# Editing an antibody Fv against a Parabacteroides DUF4248 domain-containing protein

Target: MTDEKRKIERAWGYQELALKYFPDSKPECASVQLRRWIKLSGELTARLTACGWRPGRKVLTPRQVACIVDHLGEP

Starting Fv, each chain numbered sequentially: VH: QVQLVQSGAEVKKPGASVKVSCKASGYNFTTGFIHWVRQAPGQGLEWMGWIYPENGQTNYTQMFQGRVTMTRDTSISTAYMEVSRLRSDDTAVYYCARLIYKIRGAGVIIVWGKGTTVTVSS VL: QSALTQPPSASGSPGQSVTISCTGTSSDVEGFDFVSWYQQHPGKAPKLMIYEVSKRSSGVPDRFSGSKSGNTASLTVSGLQAEDEADYYCSSHDSNGNPVFGGGTKLTVL

Co-folded model of the target and the binder:
């Protein structure tokens, strides 16, 4: 099983994922930046909401992580 | 090999409705958002809305709320856009498009249909 | 009444460079990390040229380049050729995440 499959097949902390996209940011700043990227895409917001996501959630399901990675690309 | 094939030109009278089809091929229809964009003669591009084929969710620009209906039939990979209560200023070319914004790394492929000319005249 | 302002026209002679601007109507540049540019010849569908400000779409010559500064994005066409004569549209997203297009710029090759 590859590391890519393990990442997608588990839940992630929201901030944990944000830090992968913004590794040079403080954790709270990384979370804010990832939220901005989601907000700028009505498509990504719609996909995430269909998967049960809500703004402010601290944990992402594996499906929600896969949705973000598919849309934004690998961190 | 991604293709969006649109239905043919339409001529309508004011007050009528028009329904344009957009048949997709070469990708998983259910996961790709279909956008509709129109262009009046000599004018710019105007975004009308999108449909998410997986669940049928739509998002319309405010100008078209109440007059536009976007639907899909996933069994034939086809999206539809209907405009009711047509006016002469609805005369335009109507495009369906599959837009893939922001992807880190590999390039983005953006596919447009060839457009459907709708003429509204009395 | 586009949220993105482009000059209505631009021109240049063959071999020269032309820059087309695209300015947001606010100081908010959040969407400008994702500005794209489309080329449209008469009677044809638009074609994506540039995405994410500066990345060229597949098959687009390197004489097309994009940049931004603040809330203004720019498309530069260098080594201008007759075939570059077309309408050019910038695109971004509004505060609700919806696509928005600039009003378009007609590029004339003299």
């Amino acid at each position: 099983m590859t590391d890519e499959k393990r990442k997608i097949e588990r839940a992630w902390g929201y901030q944990e994922l944000a830090l992968k996209y913004f590794p040079d940011s403080k954790p709270e700043c990384a979370s804010v930046q990832l939220r901005r990227w989601i907000k700028l895409s009505g498509e990504l917001t719609a996909r995430l909401t269909a998967c049960g996501w809500r703004p402010g959630r601290k944990v992402l399901t594996p499906r929600q992580v896969a949705c973000i990675v598919d849309h934004l690309g690998e961190p | 090999q991604v293709q969006l094939v649109q239905s043919g030109a339409e001529v309508k009278k004011p007050g009528a409705s028009v329904k344009v089809s957009c048949k997709a091929s070469g990708y998983n229809f259910t996961t790709g958002f279909i956008h509709w964009v129109r262009q009046a003669p000599g004018q710019g591009l105007e975004w009308m809305g999108w449909i998410y084929p997986e669940n049928g969710q739509t998002n319309y620009t405010q100008m078209f709320q109440g007059r536009v209906t976007m639907t899909r039939d996933t069994s034939i990979s086809t999206a539809y856009m209907e405009v009711s209560r047509l006016r002469s200023d609805d005369t335009a070319v109507y495009y369906c498009a599959r837009l893939i914004y922001k992807i880190r790394g590999a390039g983005v492929i953006i596919v447009w249909g060839k457009g459907t000319t709708v003429t509204v005249s009395s | 009444q586009s949220a993105l302002t482009q000059p209505p026209s631009a021109s240049g002679s063959p071999g020269q460079s032309v820059t087309i601007s695209c300015t947001g109507t606010s100081s908010d540049v959040e969407g400008f990390d994702f500005v794209s540019w489309y080329q449209q010849h008469p009677g044809k569908a638009p074609k994506l040229m540039i995405y994410e400000v500066s990345k060229r779409s597949s098959g687009v010559p390197d004489r097309f380049s994009g940049s931004k500064s603040g809330n203004t994005a720019s498309l530069t066409v260098s080594g201008l050729q007759a075939e570059d004569e077309a309408d050019y549209y910038c695109s971004s997203h509004d505060s609700n995440g919806n696509p928005v297009f600039g009003g378009g710029t007609k590029l004339t090759v003299l």

All structures and binding outcomes here are predictions drawn from modeled interfaces, not measurements.

## Heavy Gly105Arg

Heavy Gly105, in CDR-H3, has no stable contact with the target. What does a long, positive side chain do here?

Prediction: A gain, making this candidate the reference. Arg105 finds no lasting partner either, but the Fv shifts, bringing heavy Tyr101 against target Ser41 and heavy Ile103 against target Tyr21 and Phe22. The benefit may be indirect, through loop shape.

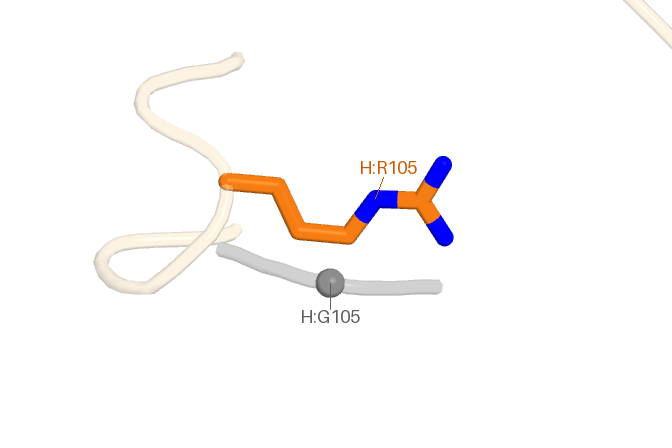
Heavy Gly105Arg, with old side chains gray, new ones orange and target residues blue, though none is near enough to appear here. Dashes in these pictures mark polar contacts in a single prediction; the description keeps to bonds found in a majority of the models.

## Heavy Phe33Ile + Tyr52Phe + Ala106Pro

Heavy Phe33 (CDR-H1) rests on target Glu43, Ala46 and Arg47, Tyr52 (CDR-H2) meets Arg47, and Ala106 grazes target Trp37. How do these nonpolar replacements fare?

Prediction: A large loss, with no reliable binding position. Isoleucine may cover the target helix poorly, or proline may distort CDR-H3.

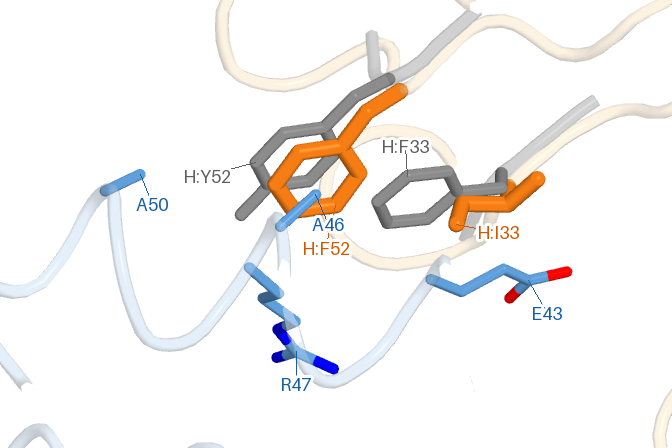
Heavy Phe33Ile + Tyr52Phe beside target Glu43, Ala46, Arg47 and Ala50.

## Heavy Arg104Glu + light Glu30Leu + His93Met

Heavy Arg104 hydrogen-bonds to target Pro75's backbone, light Glu30 (CDR-L1) forms a salt bridge with target Arg36, and light His93 (CDR-L3) brushes target Leu40. What follows from rearranging the charges?

Prediction: The loss is large and the placement uncertain. Glutamate cannot donate arginine's hydrogen bond, and leucine cannot form a salt bridge; either could matter.

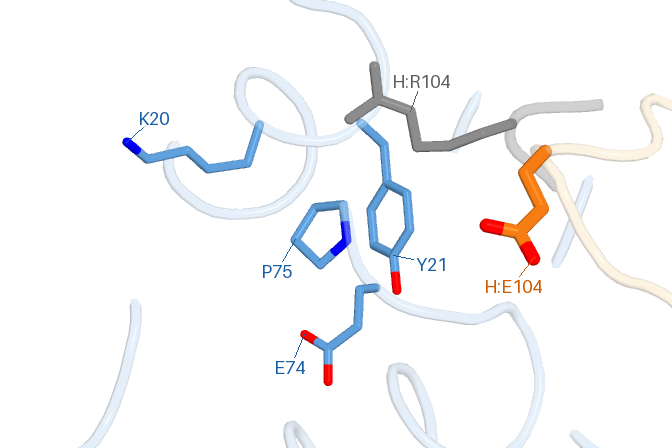
Heavy Arg104Glu with target Lys20, Tyr21, Glu74 and Pro75.

## Heavy Gln57Leu + Tyr101Asp + light Glu30Gly

Heavy Gln57 skims target Ala46, heavy Tyr101 lies against target Ser41 and His71, hydrogen-bonding to the serine, and light Glu30 pairs with target Arg36. What happens when all three change?

Prediction: A large loss, without a dependable model of the complex. Giving up both a ring and a salt bridge may be too costly.

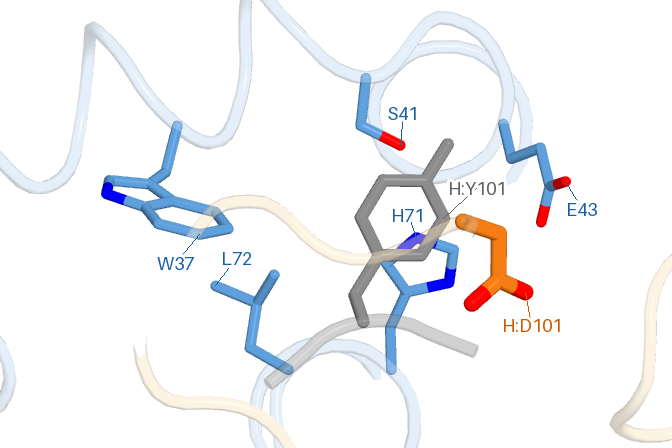
Heavy Tyr101Asp near target Trp37, Ser41, Glu43, His71 and Leu72.

## Heavy Thr31Asp + Tyr52Val + light His93Lys

Heavy Thr31 and Tyr52 both lean on target Arg47, while light His93 grazes target Leu40. How does the interface take new charges and a valine?

Prediction: No convincing fit emerges, and the loss is large. Aspartate could attract Arg47, but valine may lack tyrosine's reach.

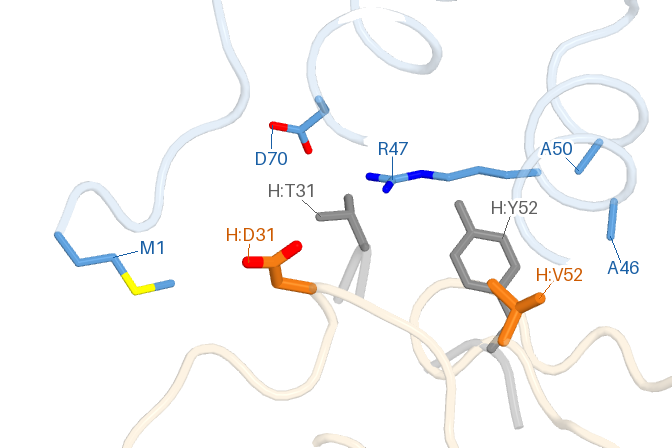
Heavy Thr31Asp + Tyr52Val with target Arg47, Ala46, Ala50 and Asp70.

## Heavy Ala106Leu

Heavy Ala106 only just reaches target Trp37. What does a bigger hydrophobic side chain do?

Prediction: It brings a large loss and no trustworthy placement. Perhaps the loop, as currently arranged, cannot accommodate leucine.

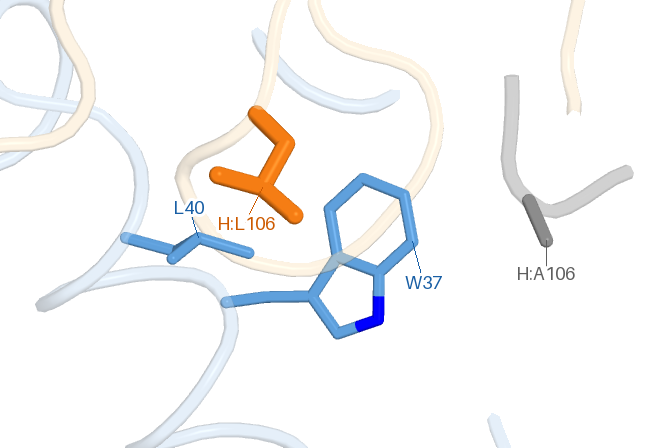
Heavy Ala106Leu beside target Trp37 and Leu40.

## Heavy Thr31Ser + Leu99Gln + Arg104Asn

Heavy Thr31 touches target Arg47, Leu99 brushes target Glu43, and Arg104 holds target Pro75. How do neutral polar replacements compare?

Prediction: Another large loss, with the docking unresolved. The shorter side chains may miss their partners, though no single edit can be blamed.

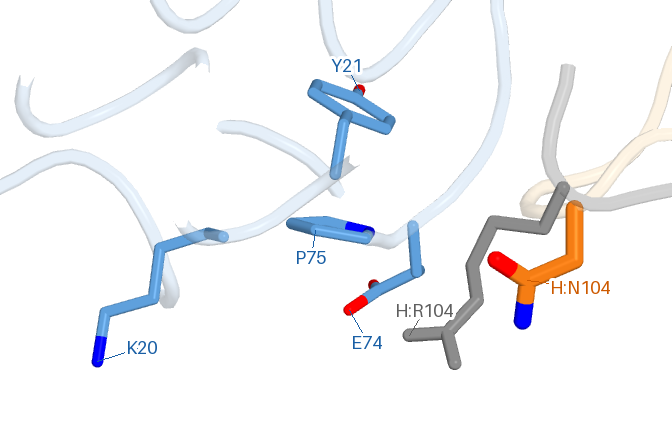
Heavy Arg104Asn near target Lys20, Tyr21, Glu74 and Pro75.

## Heavy Leu99His

Heavy Leu99, at the base of CDR-H3, makes slight contact with target Glu43. What does a polar ring change?

Prediction: This edit alone causes a large loss and leaves the placement uncertain. So faint a contact hardly explains that; leucine may support the loop itself.

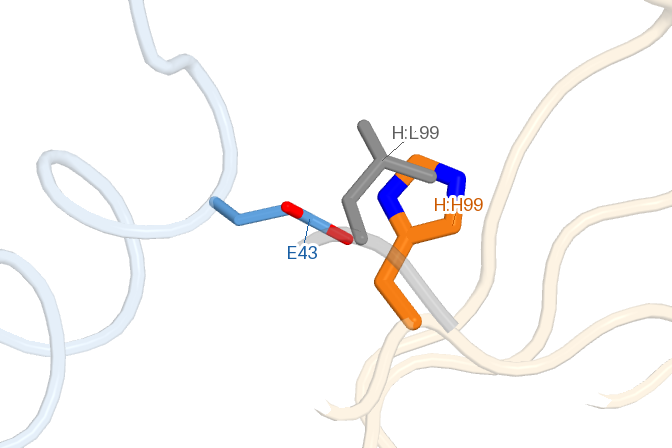
Heavy Leu99His beside target Glu43.

## Heavy Arg104Gly + Ala106Leu + light His93Arg

Heavy Arg104 holds target Pro75, while heavy Ala106 and light His93 graze target Trp37 and Leu40, respectively. What comes of changing them together?

Prediction: A large gain, and this candidate becomes the reference. The Fv repositions, and heavy Leu106 nestles against target Trp37, Leu40 and Ser41, its backbone hydrogen-bonding to target His71. Light Arg93 forms a salt bridge with target Glu43, and heavy Gly104 skims target His71 and Leu72.

Leucine alone brought a loss, so its value depends on its companions. Glycine may let the loop bend into place while the salt bridge anchors the Fv, but their contributions cannot be separated.

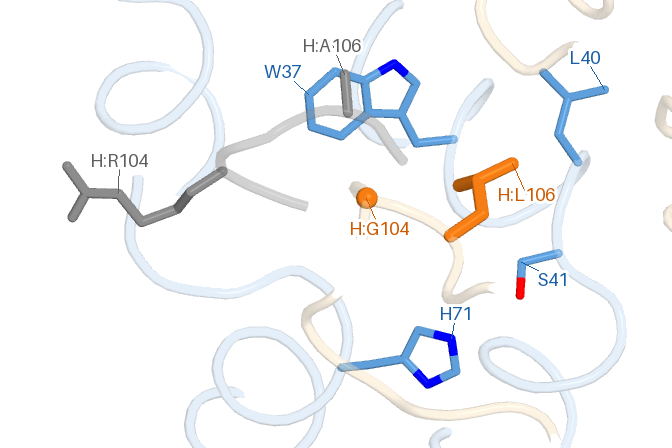
Heavy Arg104Gly + Ala106Leu with target Trp37, Leu40, Ser41 and His71.

## Heavy Tyr101His + light Arg93His + Asn96Ser

Heavy Tyr101 now spans target Arg47, Asp70 and His71, light Arg93 pairs with target Glu43, and light Asn96 brushes target Lys39. How do smaller residues fare?

Prediction: The candidate suffers a large loss. Heavy His101 no longer reaches Arg47, light His93 forms no salt bridge, and light Ser96 still just brushes Lys39. The first two changes are the likelier causes.

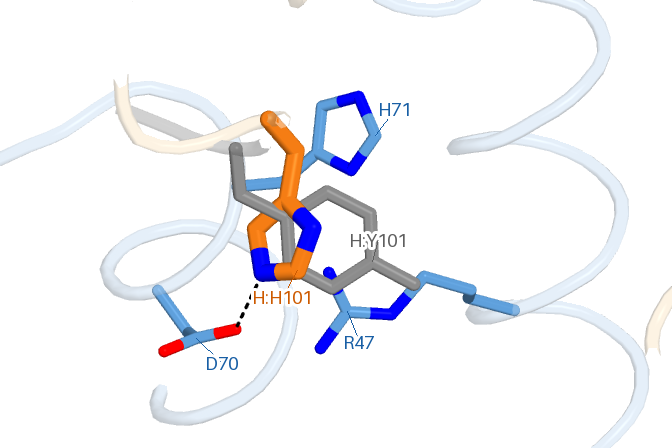
Heavy Tyr101His beside target Arg47, Asp70 and His71.

## Heavy Leu106Gln

Heavy Leu106 sits against target Trp37, Leu40 and Ser41. What does a polar side chain of similar size do?

Prediction: A loss. Gln106 keeps no stable contact, and the Fv shifts, pulling heavy Tyr101 off target Arg47 and Asp70. An amide probably suits this largely hydrophobic patch poorly.

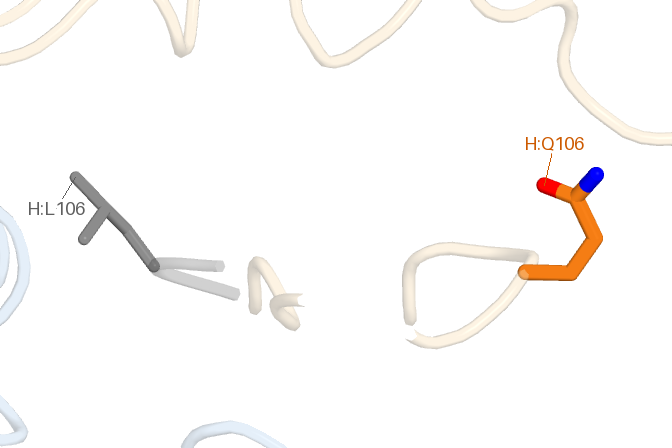
Heavy Leu106Gln, with no target residue near enough to draw.

## Heavy Tyr52Phe

Heavy Tyr52 lies against target Arg47. Does its hydroxyl matter?

Prediction: Essentially no change, so the reference stays. Phe52 keeps the contact, suggesting that the ring is enough.

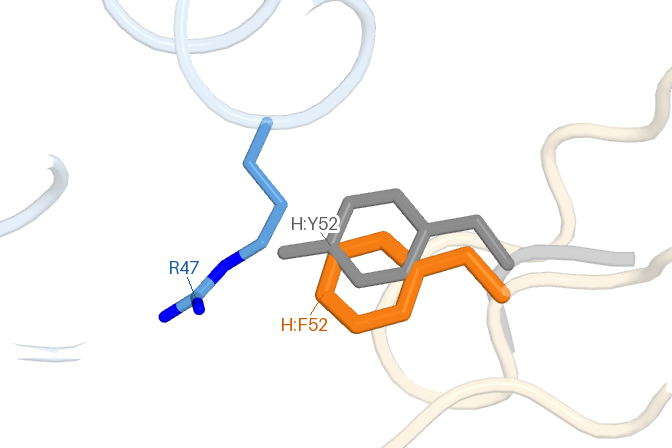
Heavy Tyr52Phe beside target Arg47.

## Heavy Tyr101Gln + light Glu30Asp + Gly97Arg

Heavy Tyr101 covers target Arg47, Asp70 and His71. Light Glu30 now only grazes target Arg36 and Leu40, and light Gly97 shares a backbone hydrogen bond with target Gly42. What do these polar replacements yield?

Prediction: A large loss, despite new contacts. In a shifted complex, light Asp30 forms a salt bridge with target Lys39 and light Arg97 hydrogen-bonds to target Thr45. These apparently cannot offset heavy Gln101's sparse contacts and the missing backbone bond.

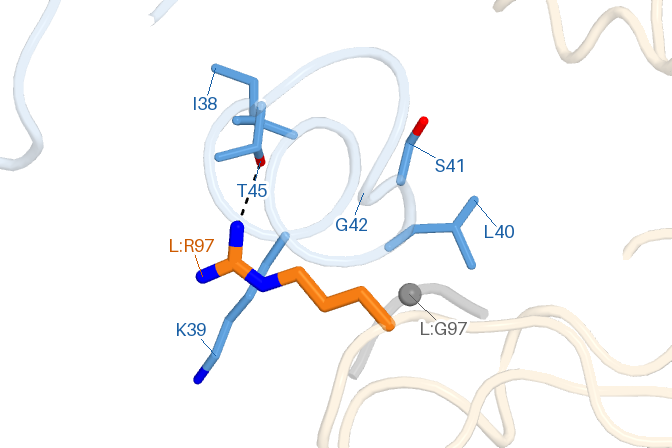
Light Gly97Arg with target Lys39, Leu40, Gly42 and Thr45.

## Light Glu30Leu

Light Glu30 sits at the edge of target Arg36 and Leu40. What happens without its charge?

Prediction: Binding is about level, and the edit is not kept. Leu30 rests on Arg36 and hydrogen-bonds to it through its own backbone. With the earlier salt bridge already gone, the charge seems dispensable.

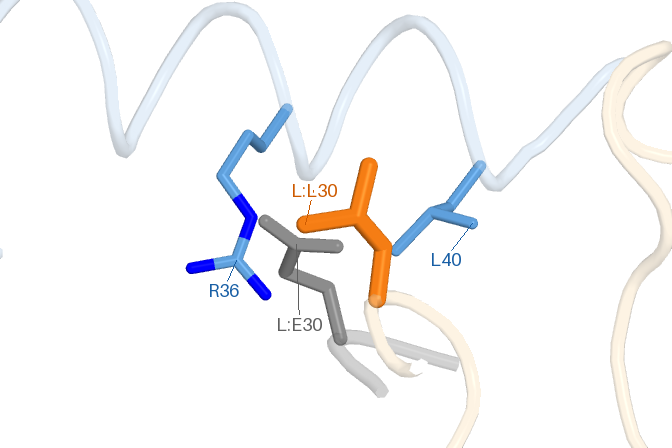
Light Glu30Leu near target Arg36 and Leu40.

## Heavy Phe33Gln + Tyr52His + light Phe34Trp

Heavy Phe33 and Tyr52 meet the target helix around Arg47, and light Phe34 covers target Trp37 and Leu40. What follows from replacing these rings?

Prediction: The loss is large, with no credible docking. Polar residues may weaken the helix contact, or tryptophan may crowd its site.

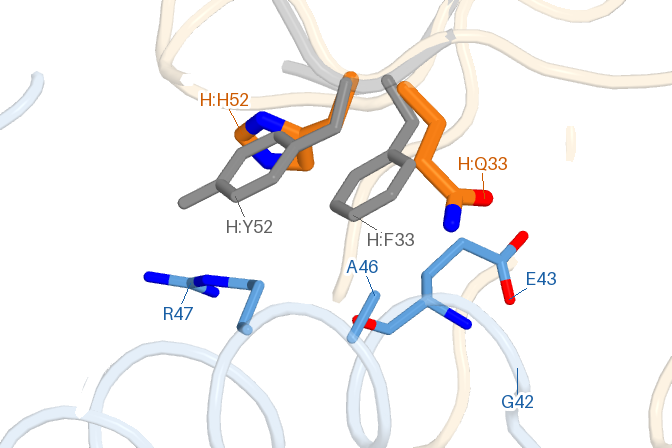
Heavy Phe33Gln + Tyr52His with target Gly42, Glu43, Ala46 and Arg47.

## Heavy Tyr52Pro + light Asp94Leu + Gly97Leu

Heavy Tyr52 touches target Arg47, light Asp94 skims target Leu40, and light Gly97 bonds to target Gly42's backbone. How do proline and two leucines fit?

Prediction: A large loss, and again no reliable placement. Proline removes the aromatic contact, and a side chain at light 97 may obstruct the backbones' close approach.

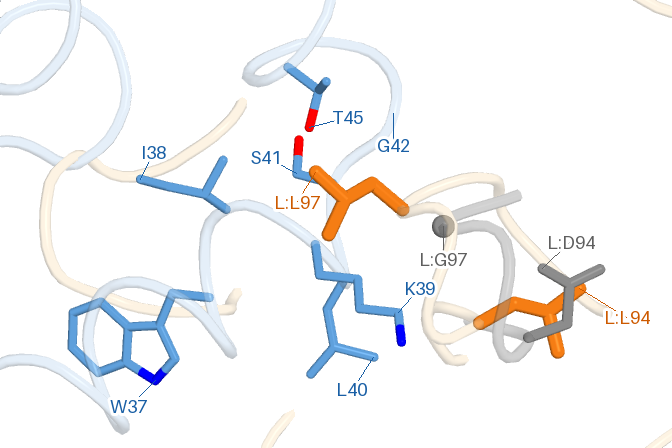
Light Asp94Leu + Gly97Leu near target Trp37, Lys39, Leu40 and Gly42.

## Heavy Tyr101Leu + Arg105Glu + Leu106Gly

Heavy Tyr101 spans target Arg47, Asp70 and His71, and Leu106 meets target Trp37, Leu40 and Ser41. Arg105 now lies on target Tyr21, Trp37 and Leu72, hydrogen-bonding to the backbones of Leu72 and Glu74. What does reworking CDR-H3 do?

Prediction: It produces a loss. Glu105 and Gly106 keep no stable contacts, and Leu101 moves onto Trp37 as the Fv shifts. New contacts, including heavy Tyr52's hydrogen bond to Arg47, may cushion the loss.

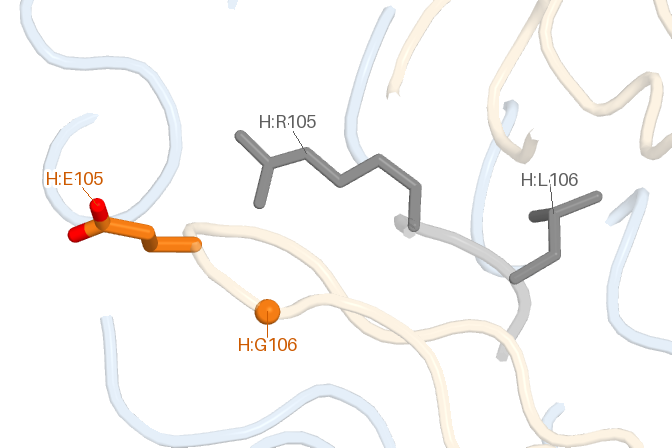
Heavy Arg105Glu + Leu106Gly, with no target residue near enough to draw.

## Light Gly31Arg

Light Gly31 grazes target Arg36 and Leu40. What does arginine do here?

Prediction: Little changes, and the reference stands. Arg31 merely brushes Leu40, so its side chain probably adds little.

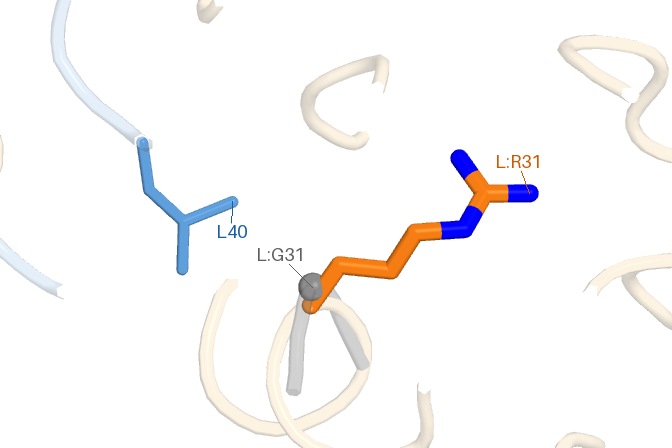
Light Gly31Arg beside target Leu40.

## What the predictions favor

The best design carries heavy Arg104Gly + Gly105Arg + Ala106Leu + light His93Arg, a large predicted gain over the start, with a confidently modeled interface.

Final Fv: VH: QVQLVQSGAEVKKPGASVKVSCKASGYNFTTGFIHWVRQAPGQGLEWMGWIYPENGQTNYTQMFQGRVTMTRDTSISTAYMEVSRLRSDDTAVYYCARLIYKIGRLGVIIVWGKGTTVTVSS VL: QSALTQPPSASGSPGQSVTISCTGTSSDVEGFDFVSWYQQHPGKAPKLMIYEVSKRSSGVPDRFSGSKSGNTASLTVSGLQAEDEADYYCSSRDSNGNPVFGGGTKLTVL

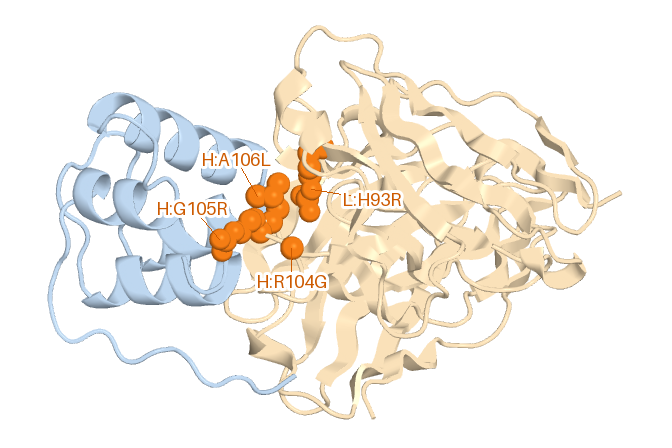
The final complex, with the target pale blue, the binder pale orange and side chains that differ from the start as orange spheres.

The predictions favor hydrophobic cover for target Trp37 and Leu40, supplied by light Phe34 and heavy Leu106, the latter alongside heavy Gly104 and light Arg93. The target helix from Glu43 to Arg47 takes aromatic rings from heavy Phe33, Trp50, Tyr101 and either tyrosine or phenylalanine at heavy 52.

Complementary charges surround these contacts: light Arg93 with target Glu43, heavy Lys102 with target Asp70, and light Asp33 with target Arg36. Heavy His35 also hydrogen-bonds to Glu43, and heavy Arg105 to the target backbone at Leu72 and Glu74. Light 30 and 31 appear tolerant in this design.

The predictions argue against histidine at heavy 99 and glutamine at heavy 106. Less certainly, since those edits come in groups, they discourage replacing heavy Phe33 or Tyr101, or adding bulk at light Gly97.